# Minibinder interface with 5-methylcytosine-specific restriction endonuclease McrA

The target is 5-methylcytosine-specific restriction endonuclease McrA, from Pseudomonadota.

Target sequence: MTGRALQERRLRIWSRNPHCAGCGRLVAMHEFELDHIVALTNGGADVDDNCQVLCIGPDGCHHRKTQTDLGRST

Starting binder sequence: SELLELLEELLEEEDPEEIKRILRRIRKAAEKRVKTTKSKKIREILESLIAIIASVLEFDIDWDEEMLELFKEVIRERIEEIKAQ

In silico complex, binder last:
Amino acid sequence: MTGRALQERRLRIWSRNPHCAGCGRLVAMHEFELDHIVALTNGGADVDDNCQVLCIGPDGCHHRKTQTDLGRST
Amino acid sequence: SELLELLEELLEEEDPEEIKRILRRIRKAAEKRVKTTKSKKIREILESLIAIIASVLEFDIDWDEEMLELFKEVIRERIEEIKAQ
């Protein structure tokens, strides 16, 4: 996905529901990552329906999901 | 209602400075209505709208034509949600 298309996807998804999908808190435009619900490396599609907003930071939901995705192979 | 009229005015505006001005008015109107509404659904819609607008205003988004139209489509969806209540 191009940088323009990615910017549009971020705005489209976040502005419709500006809540972290993990913890539910409201997040600002710079306080989230757009996350694939099923990671691409696990066969997830690169489409909007497989995208969610997750809050960032060392204790953020994006970080926690990344750790879970890495550990779930066992 | 004052909030719905402002939202529809935003849909017709293309000038970035006027968009910021209208967004500030929308935020104020939404904050006022969230204090008085008895509808949990309306409160949720308004809180989401306020958060979006506050972030957009804080980061001084540089609107081009395509980003503005995408944002206006989100605003149209919010208008329909409010009207459905």
């Amino acid at each position: 996905m191009t940088g323009r298309a990615l910017q549009e996807r971020r705005l489209r998804i976040w502005s419709r529901n500006p809540h972290c999908a993990g913890c539910g808190r409201l997040v600002a435009m710079h306080e989230f990552e757009l996350d694939h619900i099923v990671a691409l490396t696990n066969g997830g599609a690169d489409v909007d329906d497989n995208c969610q907003v997750l809050c960032i930071g060392p204790d953020g939901c994006h970080h926690r999901k990344t750790q879970t995705d890495l550990g779930r192979s066992t | 209602s004052e909030l719905l009229e402002l939202l529809e005015e935003l849909l017709e505006e293309e000038d970035p400075e006027e968009i910021k001005r209208i967004l500030r008015r929308i935020r104020k109107a939404a904050e006022k209505r969230v204090k008085t509404t008895k509808s949990k659904k309306i409160r949720e819609i308004l809180e989401s709208l306020i958060a979006i607008i506050a972030s957009v205003l804080e980061f001084d988004i540089d609107w081009d034509e395509e980003m503005l139209e995408l944002f206006k489509e989100v605003i149209r969806e919010r208008i329909e949600e409010i009207k459905a209540q």

All structures and outcomes here are computed predictions about the binding interface, not measurements.

## Binder helices 3 and 4 around target W14 to P18

Round 1 is I to G at position 52, predicted to be a worse binder than the starting design, which serves as the first parent. Binder I52, in helix 3, rests against target W14, S15 and P18. With glycine there, the binder cannot be placed on the target with confidence. Glycine removes the nonpolar side chain and tends to loosen a helix, and either effect could be responsible. The parent keeps I52.

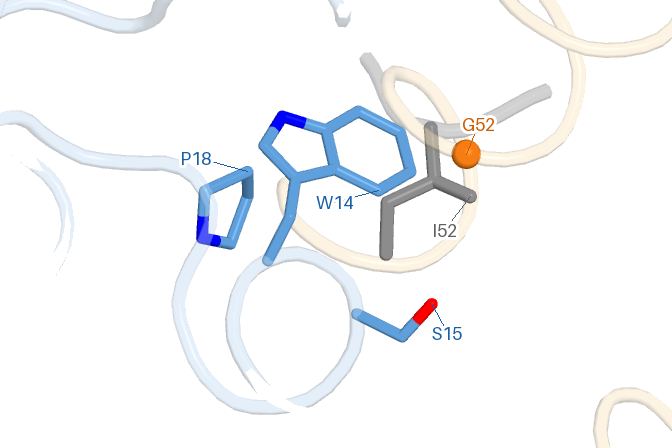
I to G at binder position 52, with the old side chain in gray, the new residue in orange and target W14, S15 and P18 in blue. These views use one predicted model apiece and draw its polar contacts as dashes; a bond that most other predictions lack is treated as absent in the text.

In round 2, the variant with R to D at position 78 is predicted to bind less strongly. Binder R78, in helix 4, hydrogen-bonds to the backbone of target S15 and lies against target R16. The variant has no reliable modelled pose. Aspartate is much shorter and cannot donate a hydrogen bond as arginine does, which may explain the loss. R78 stays.

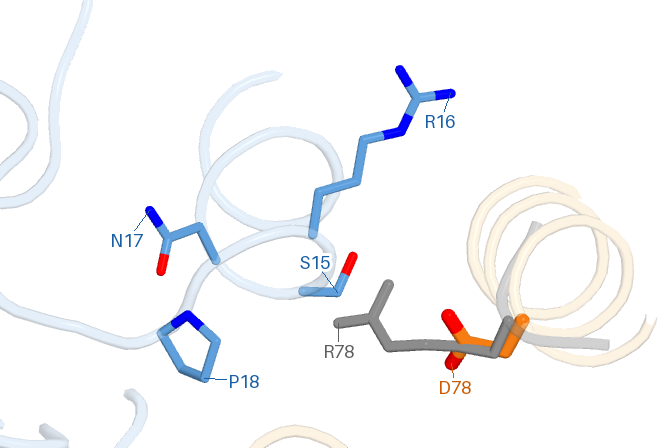
R to D at binder position 78, with target S15, R16, N17 and P18.

Against the parent, round 3's S to W at position 55 is predicted to be worse. Binder S55, in helix 3, sits against target W14 and A28 and hydrogen-bonds to the backbone of target M29. The tryptophan variant's placement is uncertain. Its large ring probably does not fit where serine approaches the target backbone so closely, and the edit is dropped.

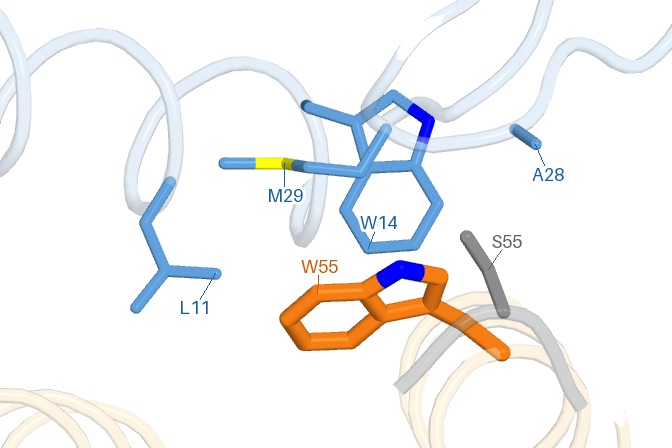
S to W at binder position 55, with target L11, W14, A28 and M29.

Round 4, E to R at position 77: a worse binder, by prediction. Binder E77, in helix 4, forms a salt bridge with target R16. No dependable complex emerges for the variant, plausibly because the edit replaces an attraction with repulsion between arginines. The parent is unchanged.

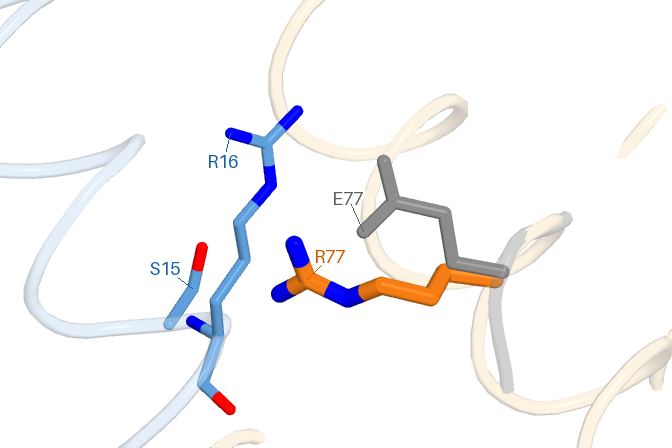
E to R at binder position 77, laid onto the parent's pose beside target S15 and R16.

## The binder loop and helix 4 along the target helix

With D to Y at position 64 installed in round 5, the design is expected to prove a far superior binder. Binder D64, in the loop before helix 4, forms a salt bridge with target R4. Tyrosine gives that up, lies against target R4 and E8, and hydrogen-bonds to E8.

Helix 4 also gains contacts: binder M67 with target Q7, binder F71 with target L11, and binder V74 with target R16. The ring probably suits this site because it can cover the long side chains of charged residues while still offering a polar group. This variant becomes the parent.

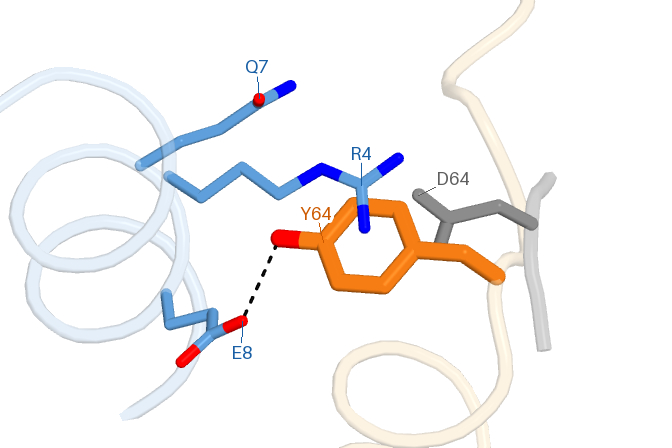
D to Y at binder position 64, with target R4, Q7 and E8.

Round 6 is V to G at position 74, modelled as a worse binder than the new parent. Binder V74, in helix 4, contacts target S15 and R16, whereas glycine only grazes R16. Binder L70 also loses its contact with target L11. Valine seems to fill the space between the helices and help seat its neighbours, and it is retained.

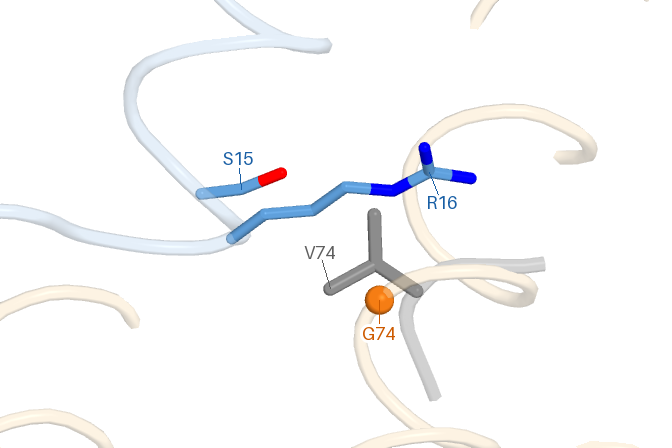
V to G at binder position 74, with target S15 and R16.

The round 7 variant, L to Q at position 70, is expected to bind about as strongly as the parent. Binder L70, in helix 4, lies across target E8, L11 and R12, while glutamine only brushes R12. Elsewhere, binder F71 reaches target S15, and binder E66 meets target E8, although that brings like charges together. These shifts may offset the lost leucine contacts. The parent keeps L70.

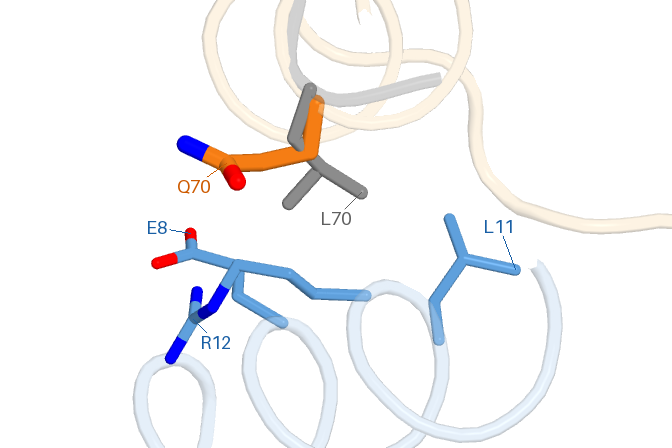
L to Q at binder position 70, with target E8, L11 and R12.

Compared with the parent, Y to Q at position 64 in round 8 is predicted to be far worse. Glutamine hydrogen-bonds to target R4 but lacks tyrosine's packing against target R4 and E8 and its hydrogen bond to E8. Binder M67 also loses target Q7. Since aspartate and glutamine both fall well short of tyrosine, a polar link to R4 seems a poor substitute for the ring and its bond to E8. Y64 stays.

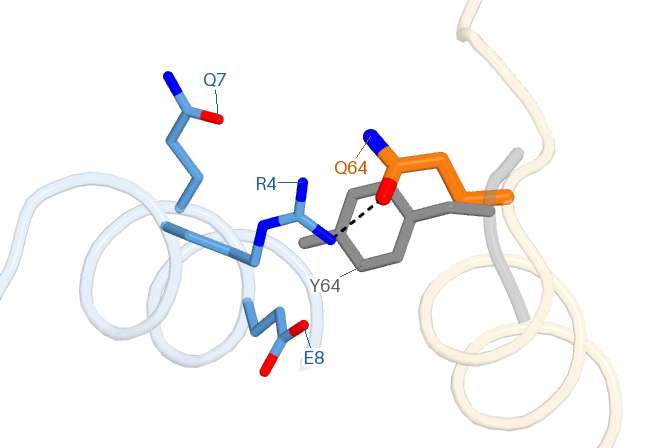
Y to Q at binder position 64, with target R4, Q7 and E8.

## Around target L11, R16 and M29

Round 9, F to Y at position 71: a much worse binder in the prediction. Binder F71, in helix 4, touches target L11, and the variant cannot be positioned reliably. The only addition is a hydroxyl, which may crowd its surroundings or be buried without a hydrogen-bond partner. The edit is not carried forward.

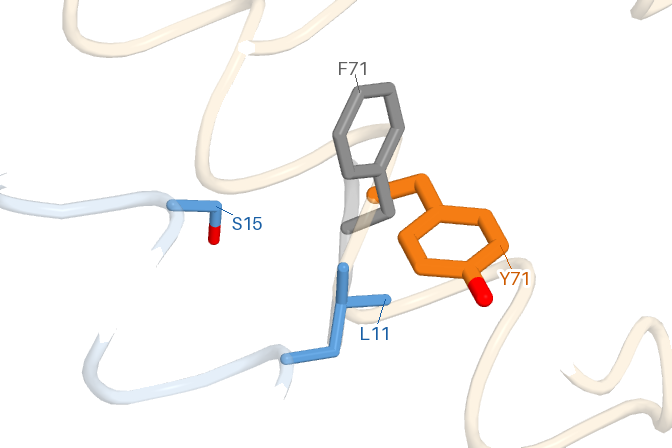
F to Y at binder position 71, laid onto the parent's pose beside target L11 and S15.

With I to W at position 61 in place for round 10, the design is expected to be a far inferior binder. Binder I61, in the loop, rests on target M29. Tryptophan keeps that contact and reaches target L11, and binder Y64 gains a hydrogen bond to the backbone of target R4.

However, binder I52 loses target P18, binder F71 loses target L11, and binder V74 loses target R16. The bulky ring appears to gain local contact at the cost of shifting both helices. The parent keeps I61.

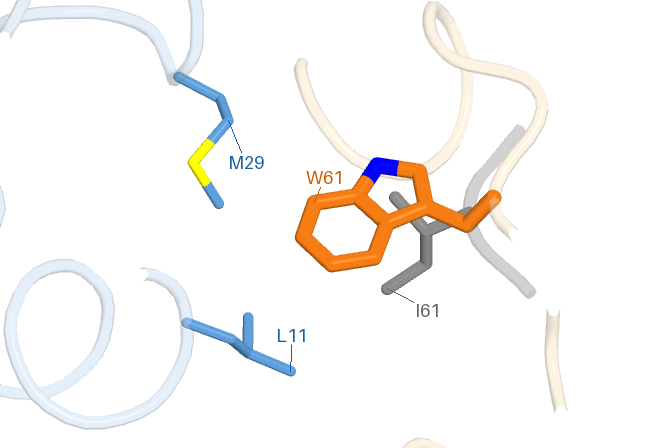
I to W at binder position 61, with target L11 and M29.

Round 11 is E to D at position 77, predicted to be a neutral change. The salt bridge from binder E77 to target R16 gives way to a marginal contact from the shorter aspartate. Read with round 4, this suggests that the bridge itself matters less than avoiding a large positive side chain opposite R16. E77 remains.

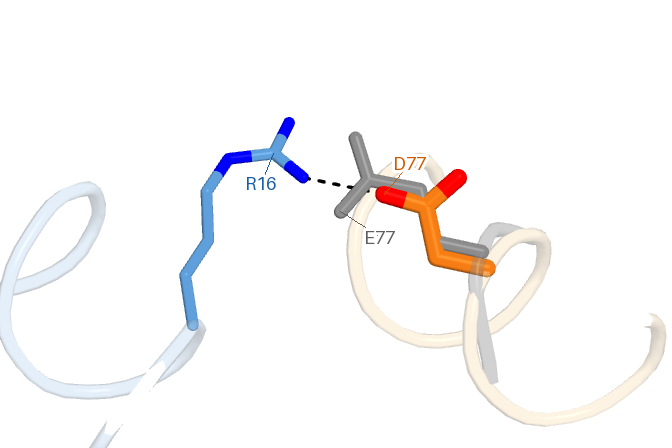
E to D at binder position 77, with target R16.

In round 12, the variant with M to Y at position 67 is predicted to bind far less strongly. Either residue at this helix 4 position contacts target Q7, E8 and L11, but the neighbours change. Binder Y64 loses its packing against target R4 and its hydrogen bond to target E8, and binder F71 loses target L11. A rigid ring likely displaces side chains that flexible methionine accommodates. The edit is dropped.

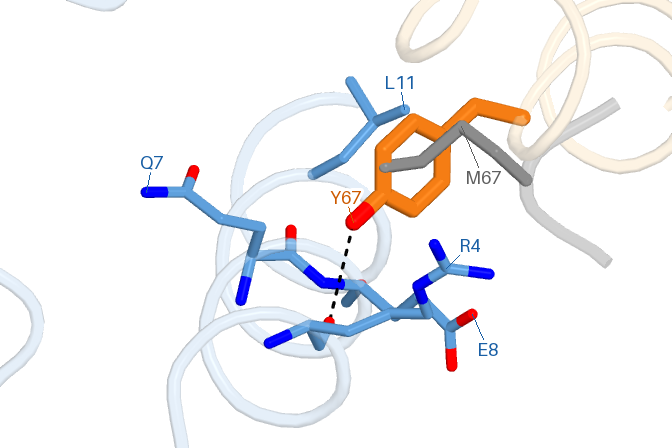
M to Y at binder position 67, with target R4, Q7, E8 and L11.

Relative to the parent, round 13's R to F at position 78 is computed to be far worse. Binder R78 hydrogen-bonds to the backbone of target S15, and the phenylalanine variant yields no trustworthy arrangement. Neither an aromatic ring nor the earlier aspartate replaces arginine, which points to a need for a long hydrogen-bond donor. R78 is retained.

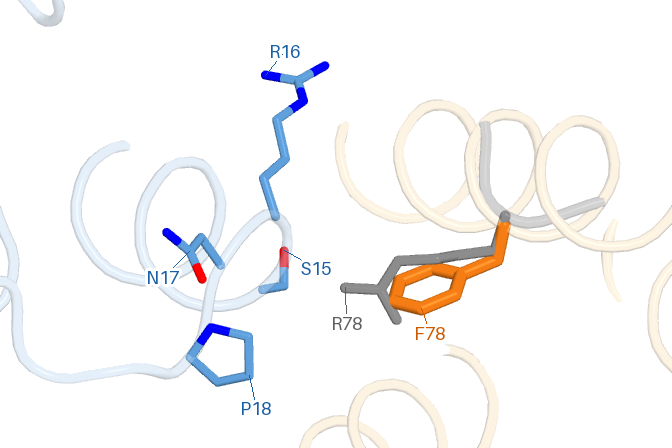
R to F at binder position 78, laid onto the parent's pose beside target S15, R16, N17 and P18.

## Binder helix 3 and the target loop

Round 14, S to L at position 55: a far worse binder, as modelled. In this parent, binder S55 nestles against target W14 and M29 and hydrogen-bonds to the M29 backbone. With leucine, the binding pose is unresolved. Like tryptophan, leucine adds bulk and removes the hydroxyl, so these rounds cannot separate crowding from loss of the hydrogen bond. S55 stays.

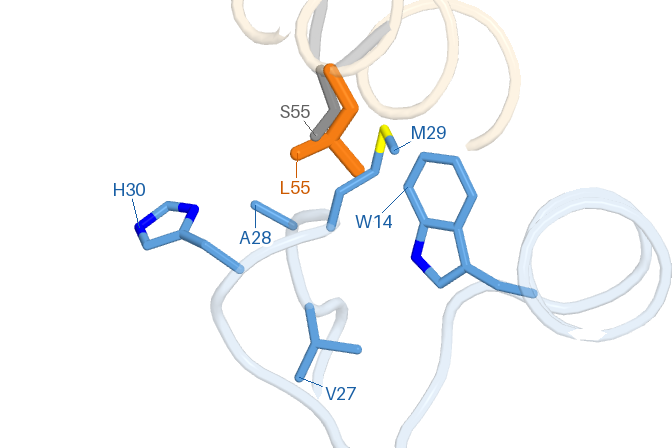
S to L at binder position 55, laid onto the parent's pose beside target W14, V27, A28, M29 and H30.

With A to V at position 51 installed in round 15, the design is predicted to prove a superior binder. Binder A51, in helix 3, touches target L26, and valine extends that contact to target A28. Binder F71 loses target L11, but the modest addition of nonpolar surface against the target loop apparently outweighs this. The variant, which also carries Y64, becomes the parent.

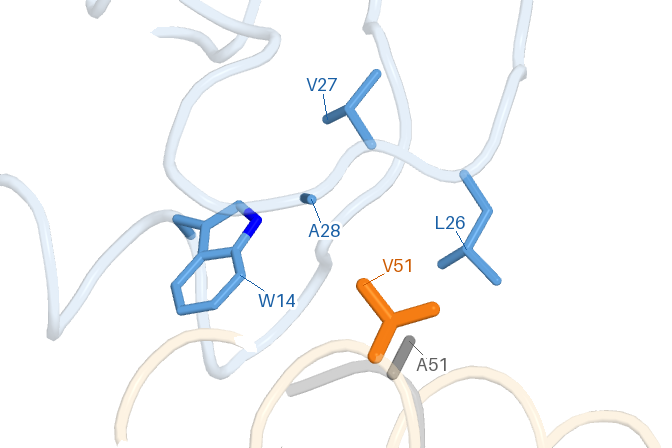
A to V at binder position 51, with target W14, L26, V27 and A28.

## Nonpolar side chains facing target L11 and W14

Round 16 is L to I at position 70, computed to be neutral for binding. Isoleucine meets target E8, L11 and R12, as leucine does. Binder E66 gains contact with target E8 and binder F71 regains target L11, while binder M67 loses target Q7. Together with the glutamine result, this suggests a tolerant position. The parent keeps L70.

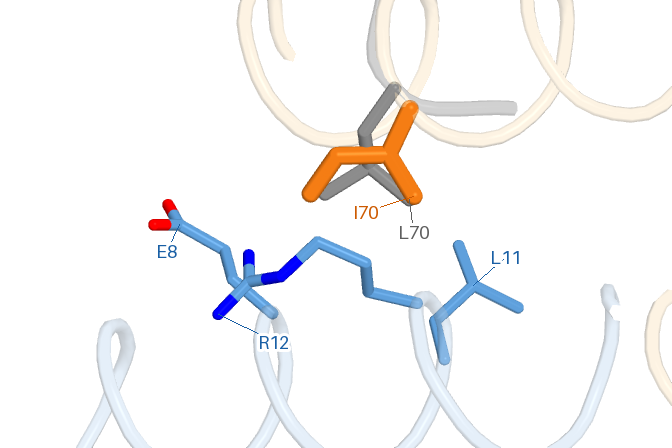
L to I at binder position 70, with target E8, L11 and R12.

The round 17 variant, I to L at position 52, is expected to bind less strongly. Leucine keeps target W14 but trades target S15 and P18 for M29. Binder V51 gains target W14, and new hydrogen bonds join binder S55 to target H30 and binder Y64 to the backbone of target R4.

Meanwhile, binder S48 loses target P18, binder S55 loses target W14, and binder F59 loses target M29. Leucine and isoleucine are the same size, so the different branching likely reseats helix 3 less favourably. I52 stays.

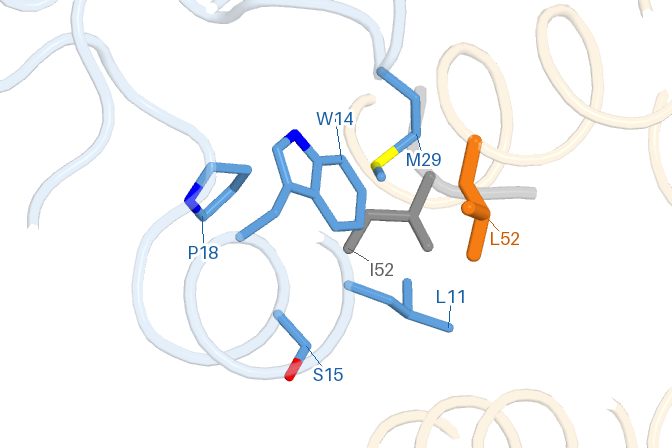
I to L at binder position 52, with target L11, W14, S15, P18 and M29.

## The whole interface

The best design is the round 15 variant, carrying D to Y at position 64 and A to V at position 51. It is predicted to bind far better than the starting design, and its interface is modelled with confidence.

Final binder sequence: SELLELLEELLEEEDPEEIKRILRRIRKAAEKRVKTTKSKKIREILESLIVIIASVLEFDIDWYEEMLELFKEVIRERIEEIKAQ

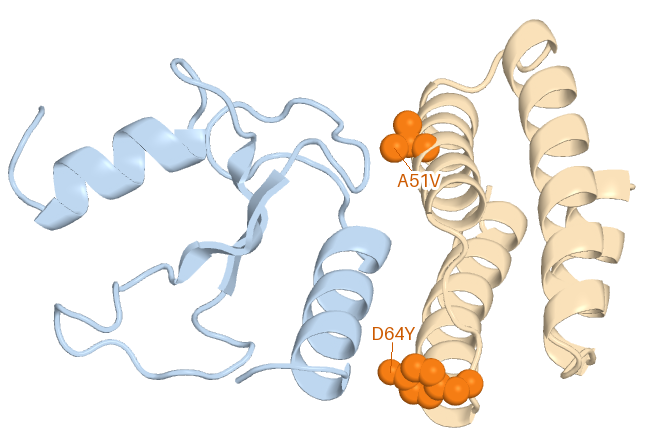
The final complex, with the target in pale blue, the binder in pale orange and the side chains that differ from the start as orange spheres.

Along the target helix, the predictions favour tyrosine at binder position 64 against target R4 and E8, with flexible M67 beside it and phenylalanine at position 71. They also favour binder V74 against target S15 and R16, an acidic residue at position 77 near target R16, and arginine at position 78 to reach the backbone of target S15. Binder position 70 accepts leucine, isoleucine or glutamine.

Around target W14, P18 and the loop from L26 to H30, the predictions favour a close fit from compact binder residues: valine at 51, isoleucine at 52 and 61, and serine at 55 for its small size or its hydrogen bond to the backbone of target M29.

They disfavour glycine at binder positions 52 and 74, leucine at 52, bulk at 55, large rings at 61 and 67, an added hydroxyl at 71, arginine at 77, and the loss of tyrosine at 64 or arginine at 78. Added size appears to help only where the surrounding interface stays largely in place.